Biochemist: The target is a eukaryotic EF-hand domain-containing protein, with this sequence: MSNNIYAEDVLPEDQIAEFQEAFSMLDKDGDGCITFEELASAIKSLDQNPTEEELRNMINEVDLDGNGTIEFLEFLKLMATKMKENEAQEELKEAFKVFDKDQDGYISPNELRHVMMNLGEKLTDEELEQMILEADSDGDGQVNYEEFARMMLLAV

The starting minibinder is: PPKSKKEQIAELKALLAIHKWRVKVKIKKAEDNGGDKKLMRKYRSKLIIKFLIVNAKIKEVENQ

Structure prediction before any mutation:
């Protein structure tokens, strides 16, 4: 991946549209900027409960002019950077270990259900089955690291 | 029972993985059912917001 400026120039049009829609969901008054209040309100509406410090850290990380708001270009740069970091191989291996608690190299359906419930995520049996089927390339009913890593790539 | 900083961060990264995994399943289902691009964009946009939220939580844990 290229640096931040280059990434903006080469992002697929549909990915830019996805970022624009996400930005628009946060920028409720449509003024082209996300304030601290708009960010807090949108996050609360998603049943997330970040601390005030977490919110300020988000704004400070990208607020190049120090005016306490996030413009779309700043938002785009933040997302490109964070998504690239999340796709790093060391990050994926650490995440996989959370699922593969017995370290047999596979995520079973029961392990996936258990981890999701512990993290506060609700799912139906149908959703769990579909998650395993989509990742499970060899059809053994479990998900190995390579299958897991493929699912973690942002390009869907 | 206090989780270490490392354990908290690992669990948050696993939560990011869960969000990505769920969205990929929803996108595949939408593709199989006529390829409604507006719906698929909506799923991806919601993932972007959730991704931002969880990364803010990771940053907060790192700063503790």
């Amino acid at each position: 991946m290229s640096n931040n400026i280059y990434a903006e120039d080469v992002l697929p049009e549909d990915q830019i549209a996805e970022f624009q829609e996400a930005f628009s969901m946060l920028d409720k008054d449509g003024d082209g900027c996300i304030t601290f209040e708009e960010l807090a309100s949108a996050i609360k509406s998603l049943d997330q409960n970040p601390t005030e410090e977490e919110l300020r850290n988000m704004i400070n990380e990208v607020d190049l002019d120090g005016n306490g708001t996030i413009e779309f270009l700043e938002f785009l740069k933040l997302m490109a950077t964070k998504m690239k970091e999340n796709e790093a191989q060391e990050e994926l291996k650490e995440a996989f270990k959370v699922f593969d608690k017995d370290q047999d190299g596979y995520i079973s359906p029961n392990e996936l259900r258990h981890v999701m419930m512990n993290l506060g995520e609700k799912l139906t049996d149908e959703e769990l089955e579909q998650m395993i089927l989509e990742a499970d390339s060899d059809g053994d009913g479990q998900v190995n690291y390579e299958e897991f890593a493929r699912m973690m790539l942002l390009a869907v | 029972p206090p989780k270490s900083k490392k354990e908290q961060i690992a669990e948050l990264k696993a939560l990011l993985a869960i969000h990505k995994w769920r969205v990929k399943v929803k996108i595949k289902k939408a593709e199989d059912n006529g390829g409604d691009k507006k719906l698929m964009r909506k799923y991806r946009s919601k993932l972007i917001i959730k991704f931002l939220i969880v990364n803010a939580k990771i940053k907060e844990v790192e700063n503790q």

Structural biologist: All structures and binding effects here are model predictions, so experiments might show something different.

Biochemist: The first step is V25N with E60K. Binder V25 rests on target Q130, M131 and E134, while binder E60 sits near the like charges of target E53 and E54. Does the pair hurt binding?

Structural biologist: Yes, it hurts predicted binding, and no reliable pose emerges. Lysine looks suited to that acidic patch, while asparagine may fit poorly against methionine, but their effects cannot be separated. The starting design remains the baseline.

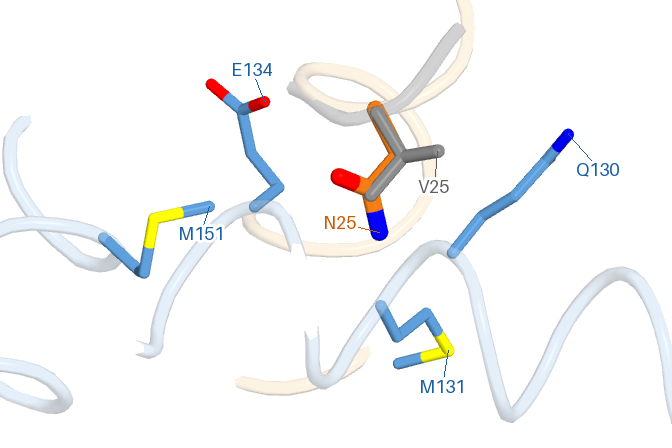
V25N laid onto the earlier pose near target Q130, M131 and E134, with the old side chain gray, the new one orange and target residues blue. The close-ups each come from a single predicted structure, whose polar contacts are dashed; the text goes by what most predictions agree on, which may be fewer bonds.

Biochemist: Next come R22E and S45T. Binder R22 lies against target M116 and M131, forms salt bridges with E121 and E127, and hydrogen-bonds to the K122 backbone. Binder S45 touches target E21 and A22. Is the variant stronger or weaker?

Structural biologist: Weaker, by prediction, with no trustworthy pose. Glutamate would face acidic neighbours, and threonine's extra methyl could add crowding.

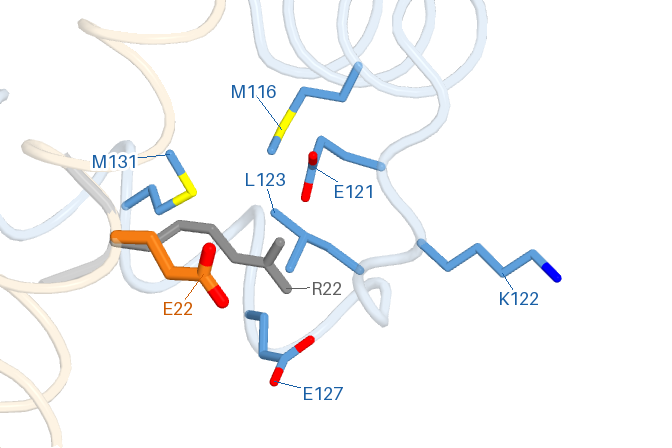
R22E beside target M116, E121, K122, E127 and M131.

Biochemist: Take K24A, R44A and A56F. Binder K24 hydrogen-bonds to the backbone of target R150, M151 and L153, binder R44 pairs with target E18, and binder A56 touches target M58. Is it correct that this outperforms the baseline?

Structural biologist: Incorrect; it is predicted to underperform, and its placement is uncertain. Alanine cannot supply those polar bonds, and phenylalanine might not fit.

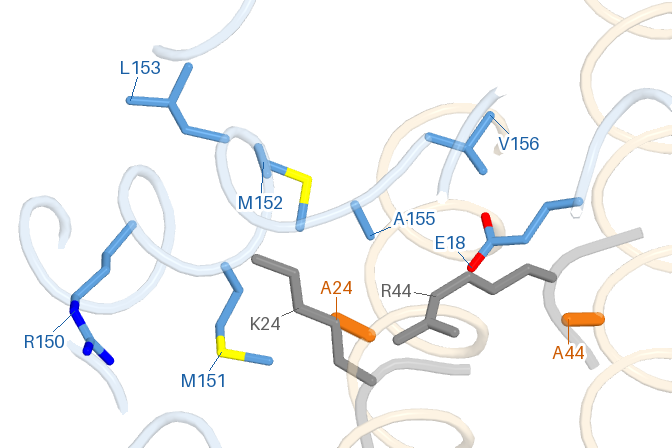
K24A and R44A near target E18, R150, M151, L153 and V156.

Biochemist: Binder L15 meets target L119 and E121, and binder L52 nestles against target F75, L78 and M79. With L15Y and L52N, would binding suffer?

Structural biologist: Yes, predicted binding suffers, with no dependable structure to inspect. Asparagine in an oily pocket would struggle to satisfy its hydrogen bonds, though the bulkier tyrosine could also matter.

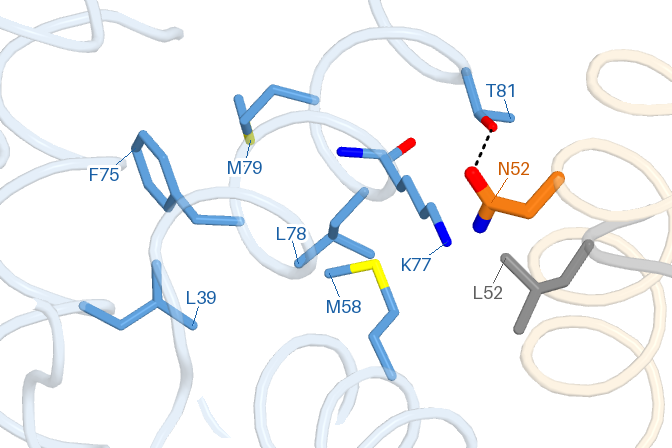
L52N among target M58, F75, L78 and M79.

Biochemist: Binder N55 touches only target K82. Does N55F hurt?

Structural biologist: No, it helps in the prediction. The ring keeps K82 and reaches target M79 and M83, probably burying methionine surface that asparagine leaves uncovered. Elsewhere, binder K20 and K57 gain salt bridges to target E87 and E54, while binder K24 and F51 give up some contacts. N55F enters the baseline.

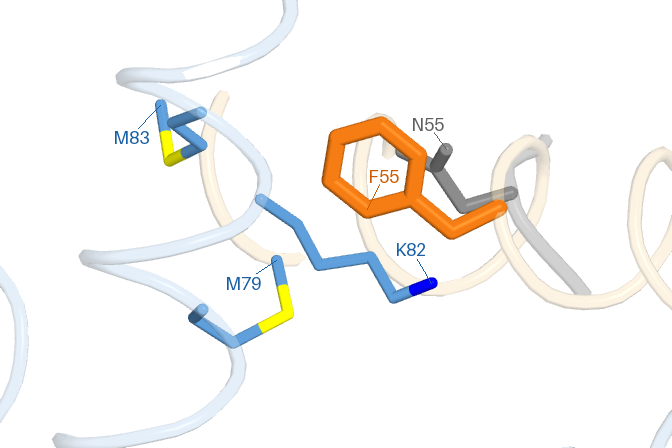
N55F alongside target M79, K82 and M83.

Biochemist: Now K24R, K28R and E60T. Binder K24 bonds to the backbone of target M151 and L154, binder K28 leans on target E134, and binder E60 still faces target E53 and E54. Stronger or weaker?

Structural biologist: A stronger binder, as modelled. R24 bonds to the backbone of target L154 and A155, R28 forms a salt bridge with E134, and T60 hydrogen-bonds to target N57. Arginine's reach and the removal of a repelling charge are both plausible reasons. All three are carried forward, with no way to apportion the gain.

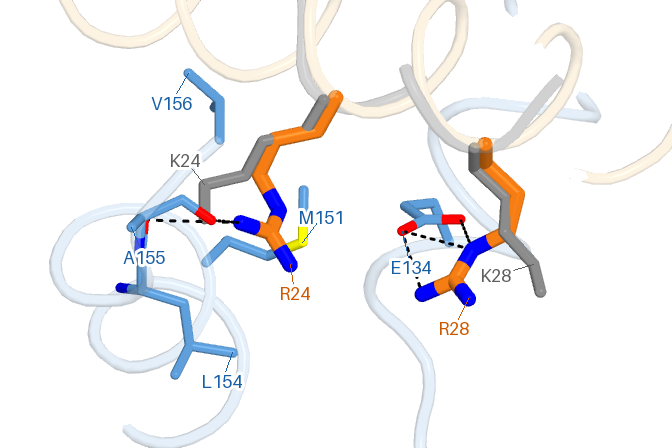
K24R and K28R near target E134, M151, L154, A155 and V156.

Biochemist: Consider R22E, K29L and S45D. Binder R22 has its salt bridges, binder K29 touches target Q130, and binder S45 bonds to the target's E18 backbone beside E21. Would you say this beats the baseline?

Structural biologist: No, it is predicted to fall far short, without a credible pose. Both new carboxylates would sit near target glutamates, so repulsion is a reasonable suspicion.

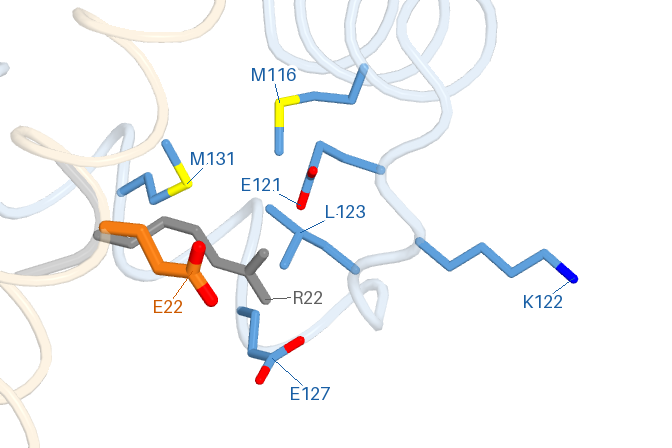
R22E with target M116, E121, E127 and M131.

Biochemist: Binder L52 now lies against target M58 and M79. Would binding suffer with L52F?

Structural biologist: No, it is expected to hold steady. Phenylalanine also reaches target L26 and F75, so the pocket seems to accept a larger hydrophobic group without rewarding it. The baseline keeps leucine.

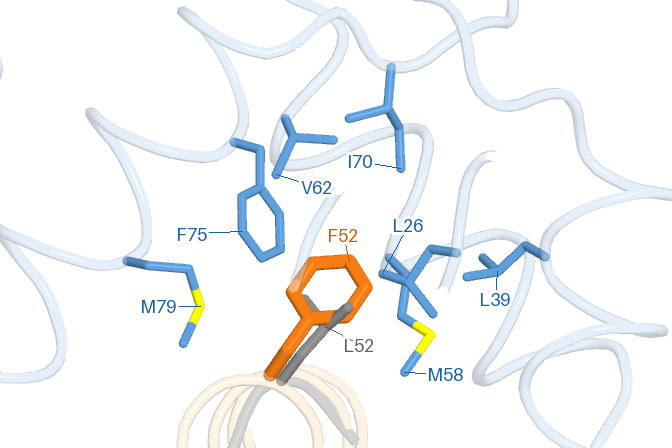
L52F among target L26, M58, F75 and M79.

Biochemist: What about R44Y, L52E and I53K? Binder R44 holds target E18 and the V156 backbone, L52 occupies that same pocket, and binder I53 touches target I43 and Q48. Do they hurt?

Structural biologist: Yes, predicted binding drops sharply and the pose shifts. Y44 only grazes target V156, and neither E52 nor K53 keeps a stable contact. Losing a salt bridge while putting charges into hydrophobic sites probably unseats the binder's second helix.

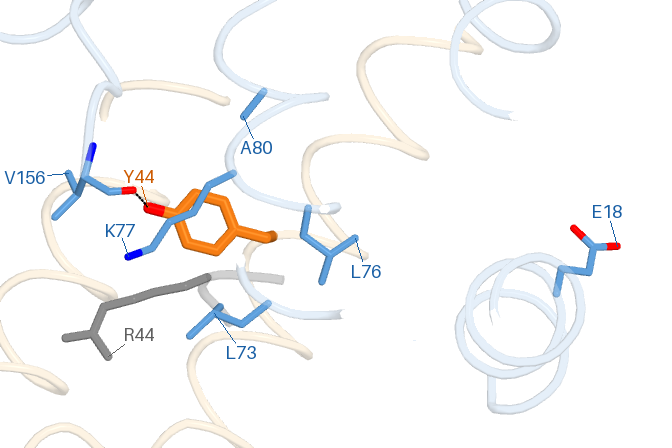
R44Y near target E18 and V156.

Biochemist: Here R22E is paired with R41M. Binder R22 bridges target E121 and E127, and binder R41 rests on target E21. Stronger or weaker?

Structural biologist: Weaker in the model. E22 still touches target M116 and M131, but loses the salt bridges and backbone bond and sits near the like charge of E121. M41 touches target E18 and E21. This supports a need for positive charge at 22, although R22E never appears alone.

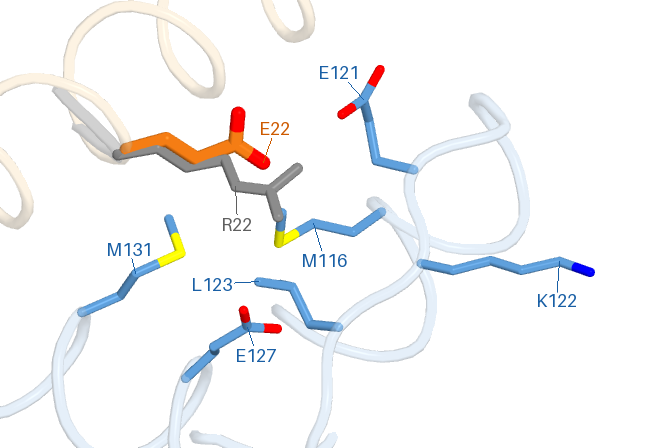
R22E next to target M116, E121, K122, E127 and M131.

Biochemist: Then P1S and K13F. Binder P1 has no lasting target contact, and binder K13 forms salt bridges with target E91 and E94. Is it correct that the variant outperforms the baseline?

Structural biologist: Correct, according to the prediction. S1 likewise makes no lasting contact, while F13 lies across target E91, E94 and A95. Covering the alanine and the glutamates' carbon chains may outweigh salt bridges that compete with water, though neither replacement is isolated. Both join the baseline.

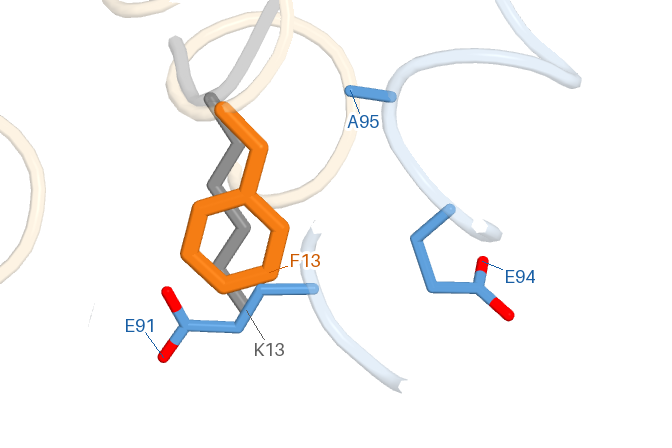
K13F against target E91, E94 and A95.

Biochemist: Binder L15 touches target L119 and E121, binder R24 contacts target E134 and V156 and bonds to nearby backbone, and binder K57 pairs with target E54. Would binding suffer with L15F, R24N and K57R?

Structural biologist: Yes, the predicted loss is large. F15 keeps the same neighbours, and R57 retains its salt bridge and adds a bond to target Q48. The shorter N24 loses E134, V156 and the bond to L154, while binder K20 and R22 each lose a backbone bond. A looser hold on the target's tail may contribute, but the contacts do not clearly explain so large a drop.

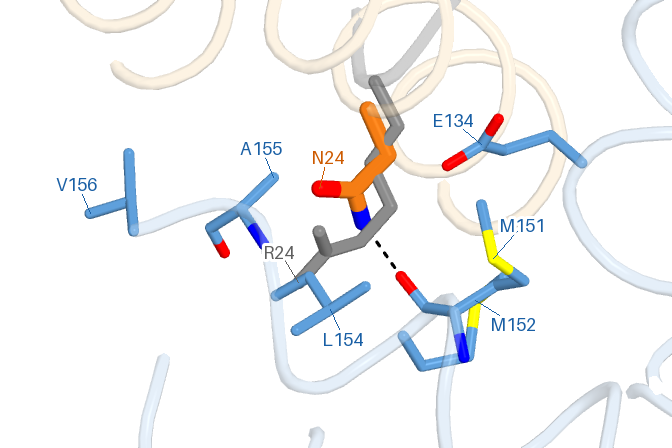
R24N near target E134, M151, L154, A155 and V156.

Biochemist: Binder A10 just brushes target E94, A95 and V98, and binder A14 sits against target A95, V98 and F99. Do A10G and A14E hurt?

Structural biologist: Yes, predicted binding is far weaker, and no convincing pose remains. Glutamate probably brings too much bulk and charge to a snug nonpolar site, and glycine may loosen the helix.

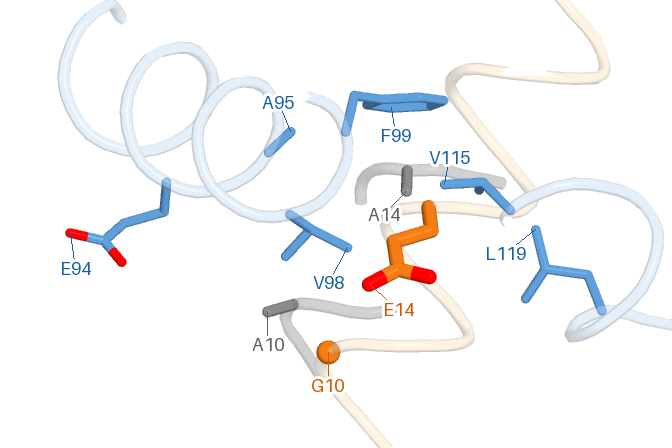
A14E and A10G beside target E94, A95, V98 and F99.

Biochemist: Next are E11D, K20T and V25T. Binder E11 touches target L119, binder K20 bonds to the backbone of target M152 and L154, and binder V25 meets target Q130, M131 and E134. Stronger or weaker?

Structural biologist: Much weaker, by prediction. D11 keeps L119, but T20 loses the backbone bonds and T25 loses E134. Binder F13 and W21 also shed contacts. Threonine seems too short at 20, and all three new residues tend to favor helices less.

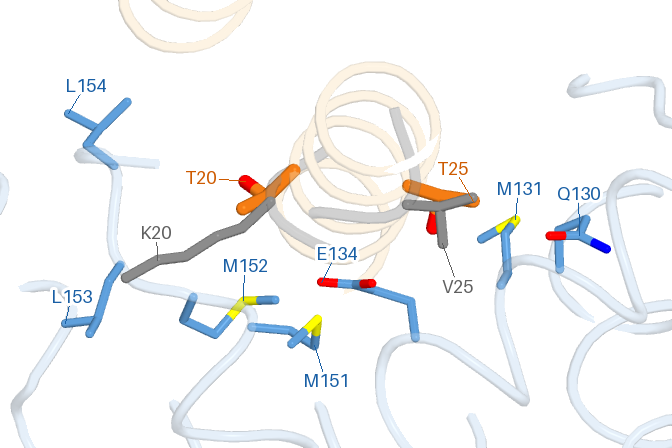
K20T and V25T near target Q130, M131, E134, M152 and L154.

Biochemist: Binder K42 only skims target E21 and M25. Does K42R outperform the baseline?

Structural biologist: No, computed performance is on par. Arginine skims the same residues, suggesting a peripheral position that accepts either. Lysine stays.

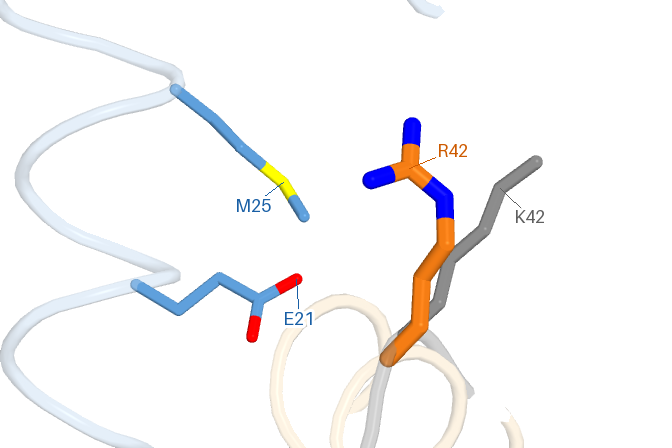
K42R near target E21 and M25.

Biochemist: Binder L16 rests on target N86. Would binding suffer with L16K?

Structural biologist: No, it holds steady in the model. Lysine still touches N86, and its charged tip can presumably stay in water. The baseline is unchanged.

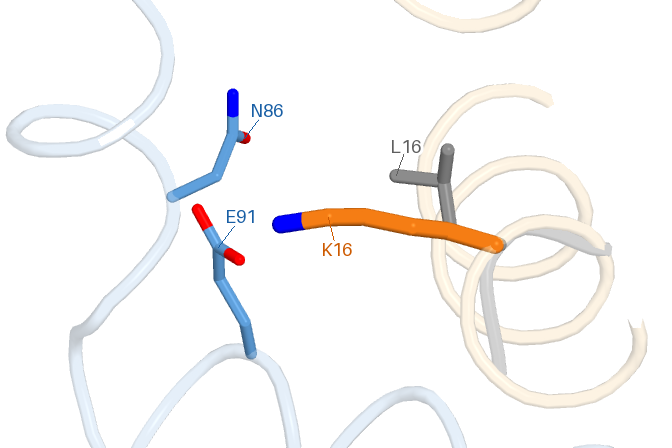
L16K beside target N86 and E91.

Biochemist: Take R22K with A56G. Binder R22 bridges target E121 and E127, and binder A56 sits against target E54 and M58. Do these hurt?

Structural biologist: Yes, they hurt predicted binding. K22 preserves the salt bridges and the bond to target K122, while G56 makes only faint contact. Glycine's lost packing and greater flexibility could be responsible, but lysine may also be an imperfect substitute for arginine.

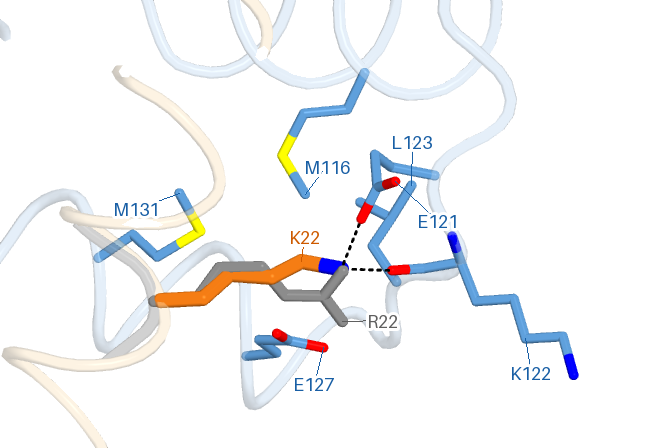
R22K with target M116, E121, K122, E127 and M131.

Biochemist: Which design is best overall?

Structural biologist: The one carrying P1S, K13F, K24R, K28R, N55F and E60T. It is predicted to bind far better than the start, with a confidently modelled interface: SPKSKKEQIAELFALLAIHKWRVRVKIRKAEDNGGDKKLMRKYRSKLIIKFLIVFAKIKTVENQ

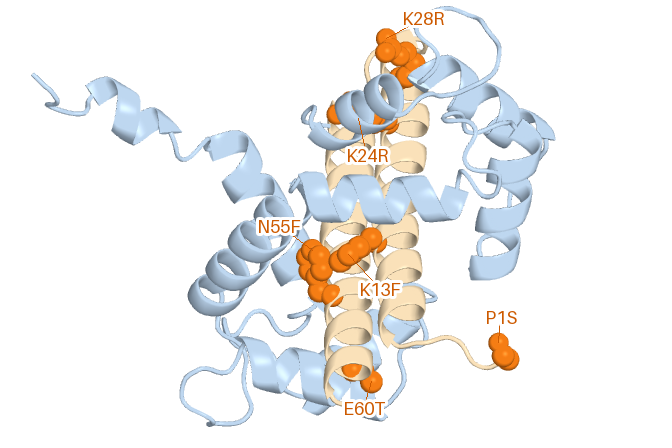
The final complex, with the target pale blue, the binder pale orange and side chains that differ from the start as orange spheres.

Biochemist: So what does this target want from a binder?

Structural biologist: The predictions favor two helices with hydrophobic faces. On the first, binder W21 sits among target I107, L112, M131, A135, V143, F148 and M151, supported by binder I18 and a small A14. On the second, binder I48, I49 and L52 cover nonpolar target residues including F19, L26, M58 and M79. W21, I18, I48 and I49 are never varied, so their importance is inferred from contacts.

The clearest single gain is phenylalanine at binder 55, against target methionines. Position 52 takes leucine or phenylalanine, and the best design also has phenylalanine at 13.

Around that core, the predictions favor long, positive side chains: binder 22, 28 and 44 for target glutamates, and 20 and 24 for the backbone of the target's tail. Neutral threonine appears to suit 60, while 16 and 42 tolerate the replacements tried.

They argue against acids at binder 14, 22 and 45, polar residues at 25, 52 and 53, short side chains at 20 and 24, and glycine within the helices. Those warnings come from combined replacements, so each is tentative on its own.